# Mutating a nanobody against an iron-sulfur cluster assembly accessory protein

The target, an iron-sulfur cluster assembly accessory protein from Lentisphaerota (possibly one domain of it): MTITESARERLQVLLGRAASSSTGFRYRGHVGTCRGSTPLLYPAEKAGEGEKDVVCNGIQFFVPERFRELFDVVTLDFDDAPLFRRGLYLTWPHGTAACGCQCHD

The starting nanobody: QVQLVESGGGSVQAGGSLRLSCAASGSISSFFSVAWFRQAPGKGREGVAVIRNGKTYADAVKGRFTISQDNAKNTLYLQMNSLKPEDTAMYYCAADRDAVIPENPFNPNFFDYWGQGTQVTVSS

Modelled complex:
Amino acid sequence: MTITESARERLQVLLGRAASSSTGFRYRGHVGTCRGSTPLLYPAEKAGEGEKDVVCNGIQFFVPERFRELFDVVTLDFDDAPLFRRGLYLTWPHGTAACGCQCHD
Amino acid sequence: QVQLVESGGGSVQAGGSLRLSCAASGSISSFFSVAWFRQAPGKGREGVAVIRNGKTYADAVKGRFTISQDNAKNTLYLQMNSLKPEDTAMYYCAADRDAVIPENPFNPNFFDYWGQGTQVTVSS
């Protein structure tokens, strides 16, 4: 997952609003169309069984195996425009983007 | 700016029914989360019902209240049946665009948009 600076900042805010035990976000795919969808994120304390710990641009993620392929290819961005604000959203990969974050197993 | 406006509040006797409406100035379907909260005098704001990836109700209202959404009319509803004096409160519509789902589904810090409220009064 590539994460823009604006999305990283938004995720830090949202993590601060979550329970104090939360250390990152569980990634559960998306809602909406597959090419411009809203990510499903759950503040969580630790990886569950069969989940992988991944850090992208300083944000901790917990990634279930079934979402690993999708997670590895999407870009997460944030739209806070004054009108028609979109929030956090995913863009579909084009296969050539450099990762702006460090992702580890 | 998105605005949320509640209506349908009023006074009713215990056992009665009311339907609250929340009109959104933007498309209500663009929100990931929509909810009703309430606040009784001298108490904190508490969650009543939320729609996210499903419907969740506070225990105190389960079986009596139904949250629903009409995208064509751009409106969120709360059908309140079998009303009790304990349901007396200011009722607020709330919404958020991010699909970030806290462990407490009624955590008010995860709702960026709020209406001004509509009063519901249930007399015994």

The site combined hydrophobic strand residues of the target, including Val31, Leu40, Leu41 and Tyr42, with a helix bearing Arg10, Leu14 and Arg17 and a stretch from Arg85 to Leu88. The nanobody engaged it mostly through CDR3, with help from Phe32 in CDR1. Numbering is sequential along each chain and follows no antibody scheme.

All structures and binding effects here were computed, not measured, and may be mistaken. Each candidate was made from the best design so far, the parent sequence, and its mutations were carried forward only if it improved on that parent.

## Phe32 to Asn

Changing Phe32 to Asn in CDR1 was expected to reduce affinity sharply. The phenyl ring had rested against target Val31 and Leu40, and without it the nanobody could not be placed reliably. A small polar amide was probably a poor cover for those two hydrophobic side chains.

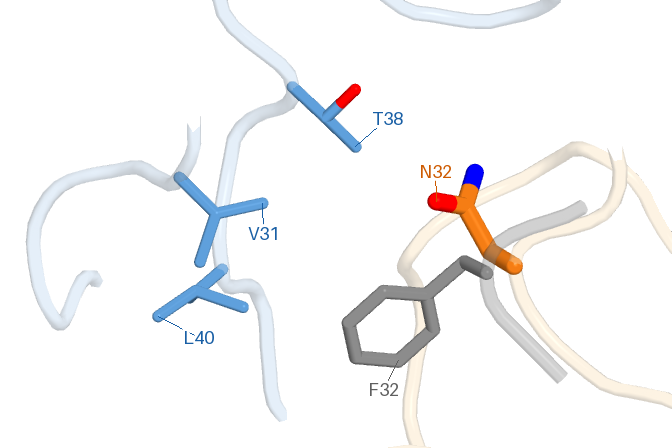
Phe32 to Asn beside target Val31, Thr38 and Leu40, with the old side chain gray, the new one orange and the target's residues blue. Each close-up shows one of several predicted models, with close polar atoms joined by dashes; the discussion ignores those that don't recur across predictions.

## Asp98 to Glu and Ala99 to Val

With Asp98 to Glu and Ala99 to Val in CDR3, the candidate was expected to be a much weaker binder. Asp98 had formed a salt bridge with target Arg10 and a hydrogen bond to the backbone of target Leu88. Ala99 had lain against target Leu40, its backbone bonded to that of target Leu41. No dependable complex emerged. Both mutations added bulk, suggesting a tight fit, but their effects could not be separated.

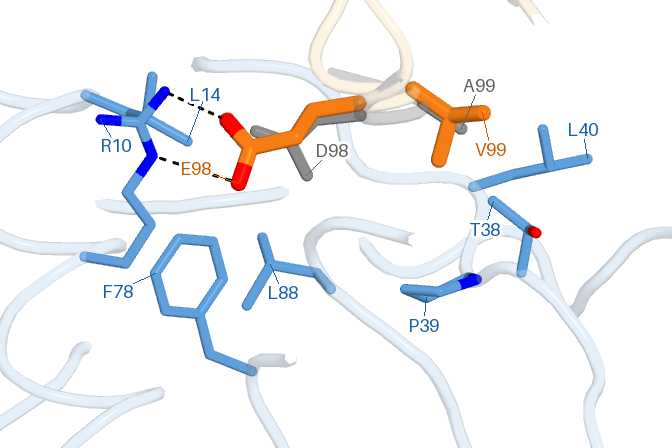
Asp98 to Glu and Ala99 to Val, with target Arg10, Leu40 and Leu88.

## Asn107 to Asp, Asn109 to Asp and Phe110 to Tyr

The CDR3 mutations Asn107 to Asp, Asn109 to Asp and Phe110 to Tyr were together expected to reduce affinity. All three positions had faced target Arg17: Asn107 grazed it, Asn109 bonded to it through its own backbone, and Phe110 nestled among it and target Leu14 and Ala18. Acids near an arginine might seem attractive, but the binding mode became uncertain, leaving the cause unresolved.

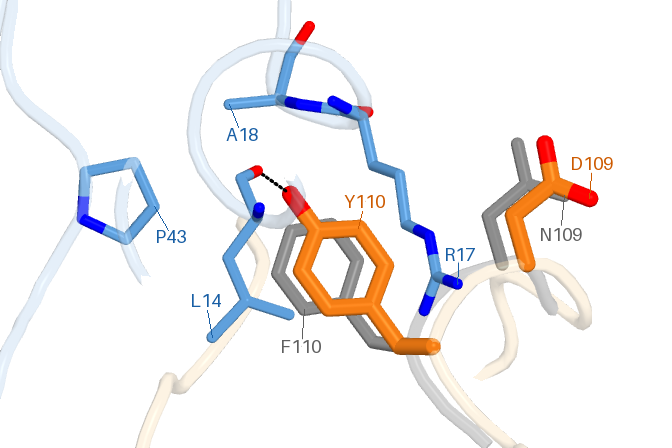
Phe110 to Tyr and Asn109 to Asp, with target Leu14, Arg17, Ala18 and Pro43.

## Phe32 to Tyr, Asp112 to Glu and Tyr113 to Phe

Combining Phe32 to Tyr in CDR1 with Asp112 to Glu and Tyr113 to Phe in CDR3 was expected to enhance affinity, and this candidate became the parent sequence. The contacts did not explain the gain. Tyr32 stayed on target Val31 but left Leu40. Glu112 gave up the aspartate's salt bridges to target Arg10 and Arg17 and sat near the like charge of target Asp80. Phe113 lost the tyrosine's faint contact with target Arg85.

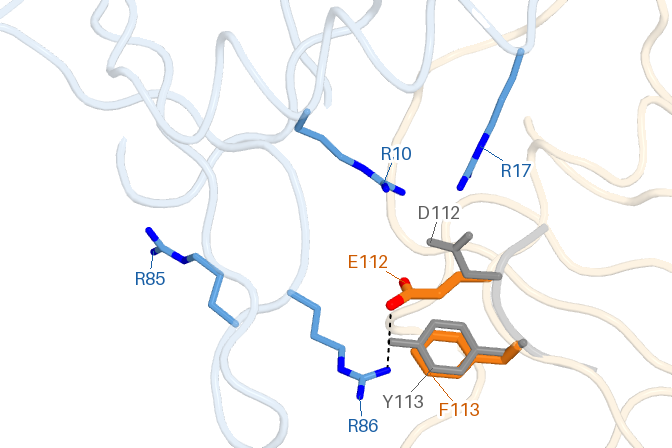
Asp112 to Glu and Tyr113 to Phe, with target Arg10, Arg17, Arg85 and Arg86.

## Ala99 to Gly, Asn109 to Asp and Phe110 to Tyr

A weaker binder was expected from Ala99 to Gly, Asn109 to Asp and Phe110 to Tyr. Gly99 and Asp109 kept their backbone hydrogen bonds but lost their packing against target Leu40 and Arg17, respectively. Tyr110 gained hydrogen bonds to the target backbone at Leu14 and Ala18, yet no longer packed against Ala18 or Pro43. Binder Ile101 also came off target Leu40, and binder Asn107 lost its bond to the target's Arg17 backbone. The new polar contacts apparently did not repay these losses.

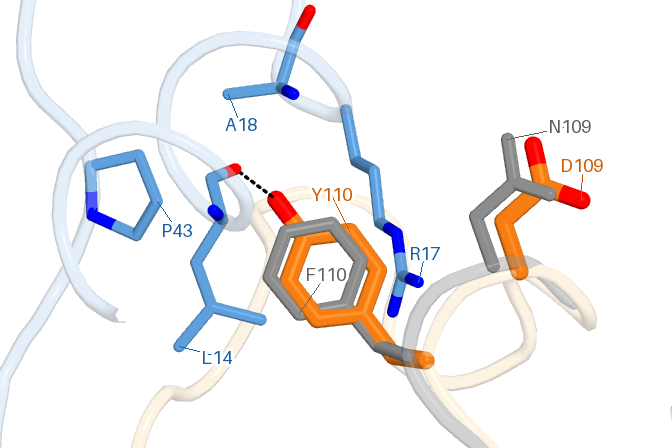
Phe110 to Tyr and Asn109 to Asp beside target Leu14, Arg17, Ala18 and Pro43.

## Arg97 to Leu

On its own, Arg97 to Leu in CDR3 was expected to give a stronger binder, and it was carried forward. In the parent sequence, Arg97 had leaned on target Arg86. The leucine settled against target Arg85 instead, and the nanobody's framework Gln1 gained a backbone hydrogen bond with target Pro82. Leucine plausibly removed a positive charge from an arginine-rich patch while still offering a surface for the aliphatic part of an arginine.

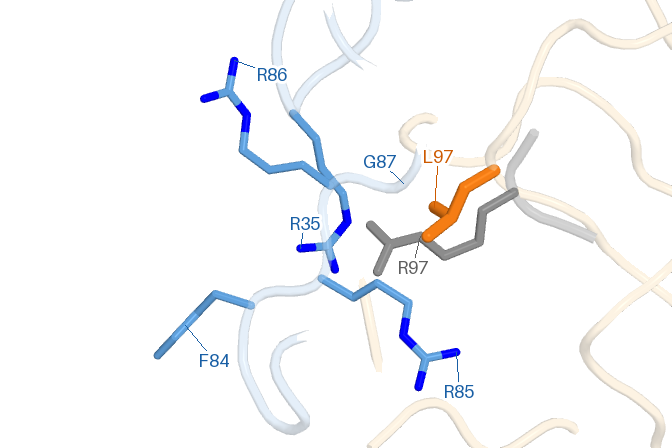
Arg97 to Leu, with target Arg35, Phe84, Arg85 and Arg86.

## Tyr32 to Phe, Leu97 to Arg and Phe113 to Tyr

Three reversions, Tyr32 to Phe, Leu97 to Arg and Phe113 to Tyr, were expected to reduce affinity greatly. Some contacts looked favorable: Phe32 regained target Leu40, Arg97 paired with target Asp80, and Tyr113 hydrogen-bonded to target Arg85. However, Arg97 also brought its charge close to Arg85, binder Glu112 lost the salt bridge it had by then formed with that residue, and the bond from binder Gln1 disappeared. Repulsion at position 97 would fit the preceding candidate, although the other reversions may have contributed.

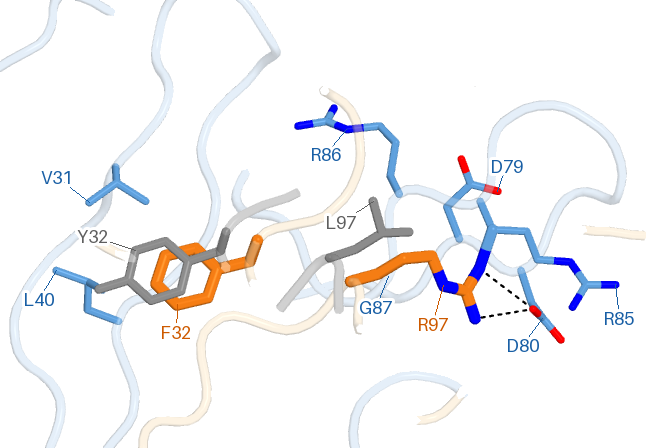
Leu97 to Arg and Tyr32 to Phe, with target Val31, Leu40, Asp80 and Arg85.

## Ser29 to Asn and Glu112 to Asp

The candidate carrying Ser29 to Asn in CDR1 and Glu112 to Asp was expected to be a weaker binder. Ser29 had only brushed target Cys34, and Asn29 found no lasting partner. Asp112 formed salt bridges with target Arg10, Arg17 and Arg85, whereas the glutamate had reached only Arg85. Those contacts would have suggested a gain, so they did not account for the result.

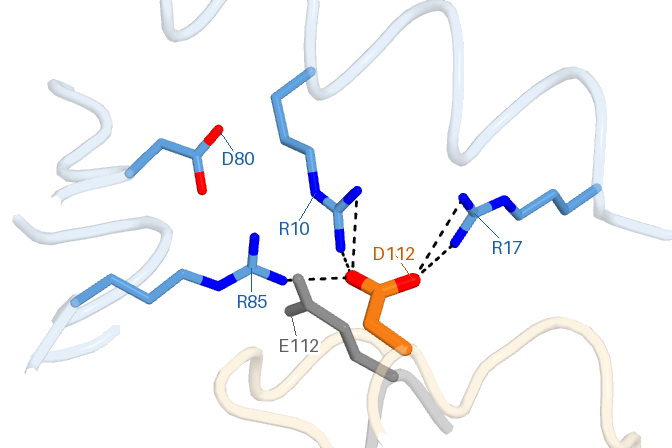
Glu112 to Asp, with target Arg10, Arg17, Asp80 and Arg85.

## Ser30 to Lys and Phe110 to Leu

A large drop in affinity was expected from Ser30 to Lys in CDR1 together with Phe110 to Leu. Ser30 had touched target Arg35, and Phe110 had spanned target Leu14, Arg17, Ala18 and Pro43. The candidate had no well-defined bound position. The lysine may have been repelled by Arg35, the leucine may have underfilled the ring's space, or both.

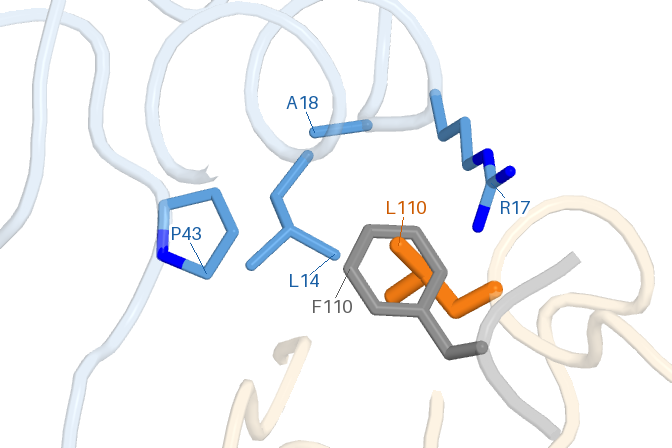
Phe110 to Leu, with target Leu14, Arg17, Ala18 and Pro43.

## Asp98 to Ser and Ile101 to Lys

Pairing Asp98 to Ser with Ile101 to Lys in CDR3 was expected to make a far weaker binder. Serine could not replace the aspartate's charge opposite target Arg10, and lysine put a charge where Ile101 had covered target Leu40 and Tyr42. Either could have mattered, but there was no trustworthy model of the new contacts.

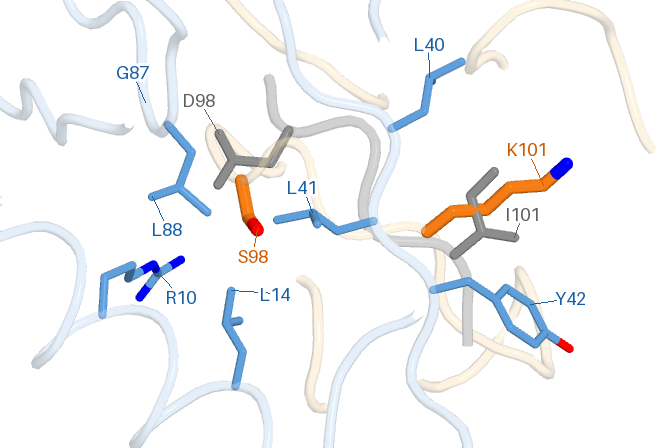
Asp98 to Ser and Ile101 to Lys, with target Arg10, Leu40, Tyr42 and Leu88.

## Ser30 to Met and Asn109 to Gln

Ser30 to Met and Asn109 to Gln were jointly expected to enhance affinity, and both entered the parent sequence. Met30 kept the contact with target Arg35 and added a hydrogen bond to it from its own backbone, while binder Leu97 now also lay against that arginine. Gln109 held target Arg17 much as the asparagine had. The visible gains centered on Arg35, although neither mutation was tested alone.

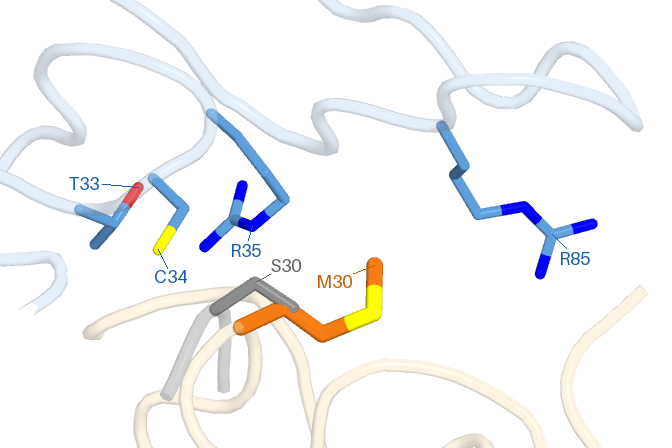
Ser30 to Met, with target Thr33, Cys34, Arg35 and Arg85.

## Leu97 to Gln and Pro102 to Gly

Affinity was expected to fall steeply with Leu97 to Gln and Pro102 to Gly in CDR3. Leu97 had contacted target Arg35 and Arg85, its backbone bonded to the former, while Pro102 had only skimmed target Pro43. No convincing arrangement was found. Glutamine may have packed less well, and exchanging proline for glycine may have loosened the loop.

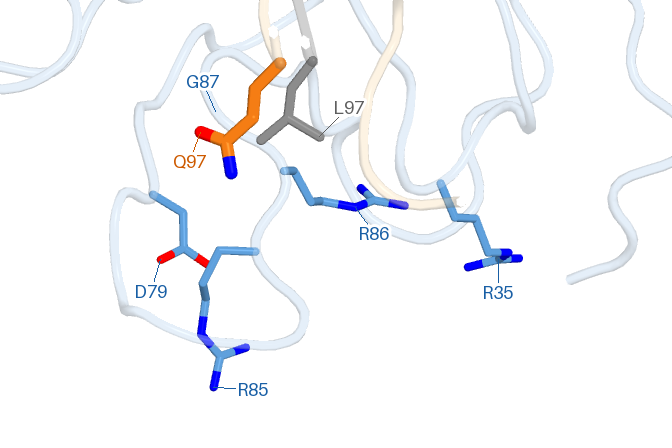
Leu97 to Gln, with target Arg35, Arg85 and Arg86.

## Asp98 to Thr

The single mutation Asp98 to Thr was expected to reduce affinity severely. The aspartate had linked target Arg10 to the backbone of target Leu88, and the threonine variant could not be positioned with confidence. A short carboxylate seemed to suit this spot, consistent with the earlier candidates containing the longer glutamate or the neutral serine.

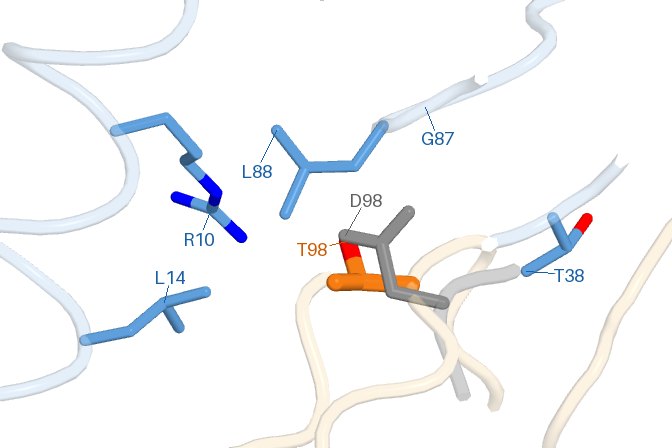
Asp98 to Thr, with target Arg10, Leu14 and Leu88.

## Tyr32 to Thr

With Tyr32 to Thr, the nanobody was expected to be a much weaker binder. The ring had covered target Val31, whereas threonine made only glancing contact with target Thr38. Binder Met30 and Leu97 also lost their hydrogen bonds to target Arg35, and Leu97 no longer lay against it. Taken with the asparagine result, this suggested that an aromatic ring here both covered the strand and supported neighboring contacts.

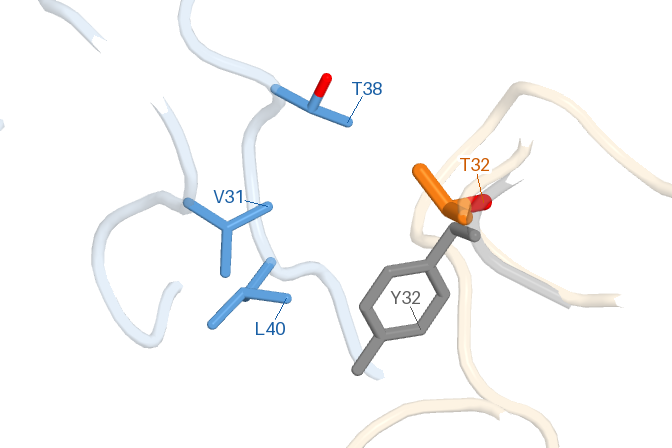
Tyr32 to Thr, with target Val31, Thr38 and Leu40.

## Ile101 to Lys

Tested alone, Ile101 to Lys was expected to cause a large loss of affinity. The isoleucine had lain across target Leu40 and Tyr42, its backbone paired with that of target Leu41. With lysine, the model gave no reliable complex, probably because a flexible, charged side chain suited this hydrophobic surface poorly.

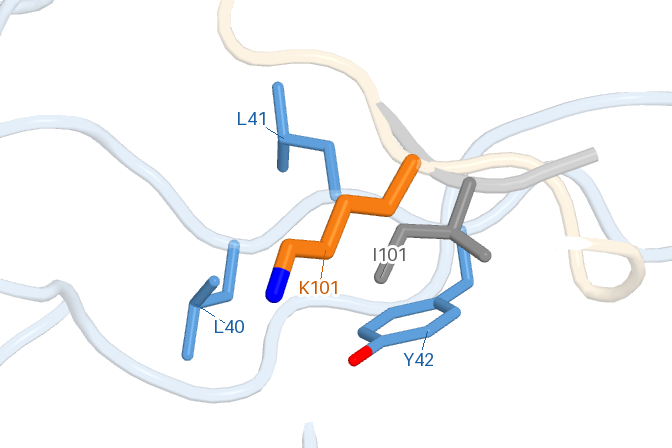
Ile101 to Lys, with target Leu40, Leu41 and Tyr42.

## Leu97 to Arg and Ile101 to Lys

A far weaker binder was expected when Leu97 to Arg accompanied Ile101 to Lys. Positive charges replaced the hydrophobic side chains that had met target Arg35 and Arg85 at one position and target Leu40 and Tyr42 at the other. The new geometry was uncertain, but the outcome agreed with the single mutations at both positions.

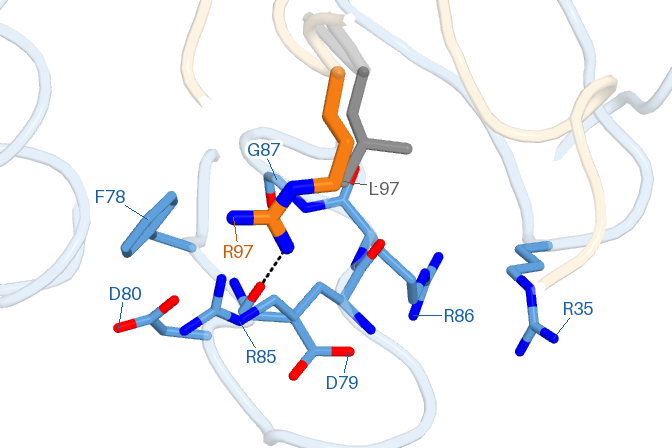
Leu97 to Arg, with target Arg35, Asp80, Arg85 and Arg86.

## The resulting design and what the target wants

The best design overall came from the Ser30 to Met and Asn109 to Gln candidate: QVQLVESGGGSVQAGGSLRLSCAASGSISMFYSVAWFRQAPGKGREGVAVIRNGKTYADAVKGRFTISQDNAKNTLYLQMNSLKPEDTAMYYCAADLDAVIPENPFNPQFFEFWGQGTQVTVSS

It also retained Phe32 to Tyr, Arg97 to Leu, Asp112 to Glu and Tyr113 to Phe. Its interface was modelled with confidence, and it was expected to be a much stronger binder than the starting nanobody.

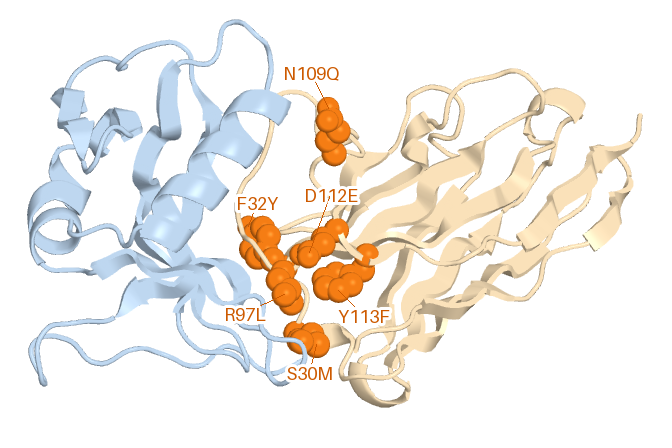
The whole final complex, with the target pale blue, the binder pale orange and the side chains that differ from the start as orange spheres.

The predictions favored an interface built on nanobody residues 98 to 101. Asp98 supplied a short acid for target Arg10, Ala99 and Ile101 covered target Leu40 while pairing with the Leu41 backbone, and Val100, never mutated, sat among target Leu14, Phe25, Leu41 and Pro43. Around this core, single mutations supported an aromatic ring at binder position 32 and leucine over arginine at 97. Evidence for Phe110 against the target helix, and for Met30, Gln109, Glu112 and Phe113 beside the target's arginines, came only from combined mutations and was less certain.

The predictions disfavored positive charge at binder positions 97 and 101, small polar residues at 32, and replacing Asp98. Extra salt bridges or hydrogen bonds did not reliably raise expected affinity, so preserving the hydrophobic packing and that aspartate appeared the better guide.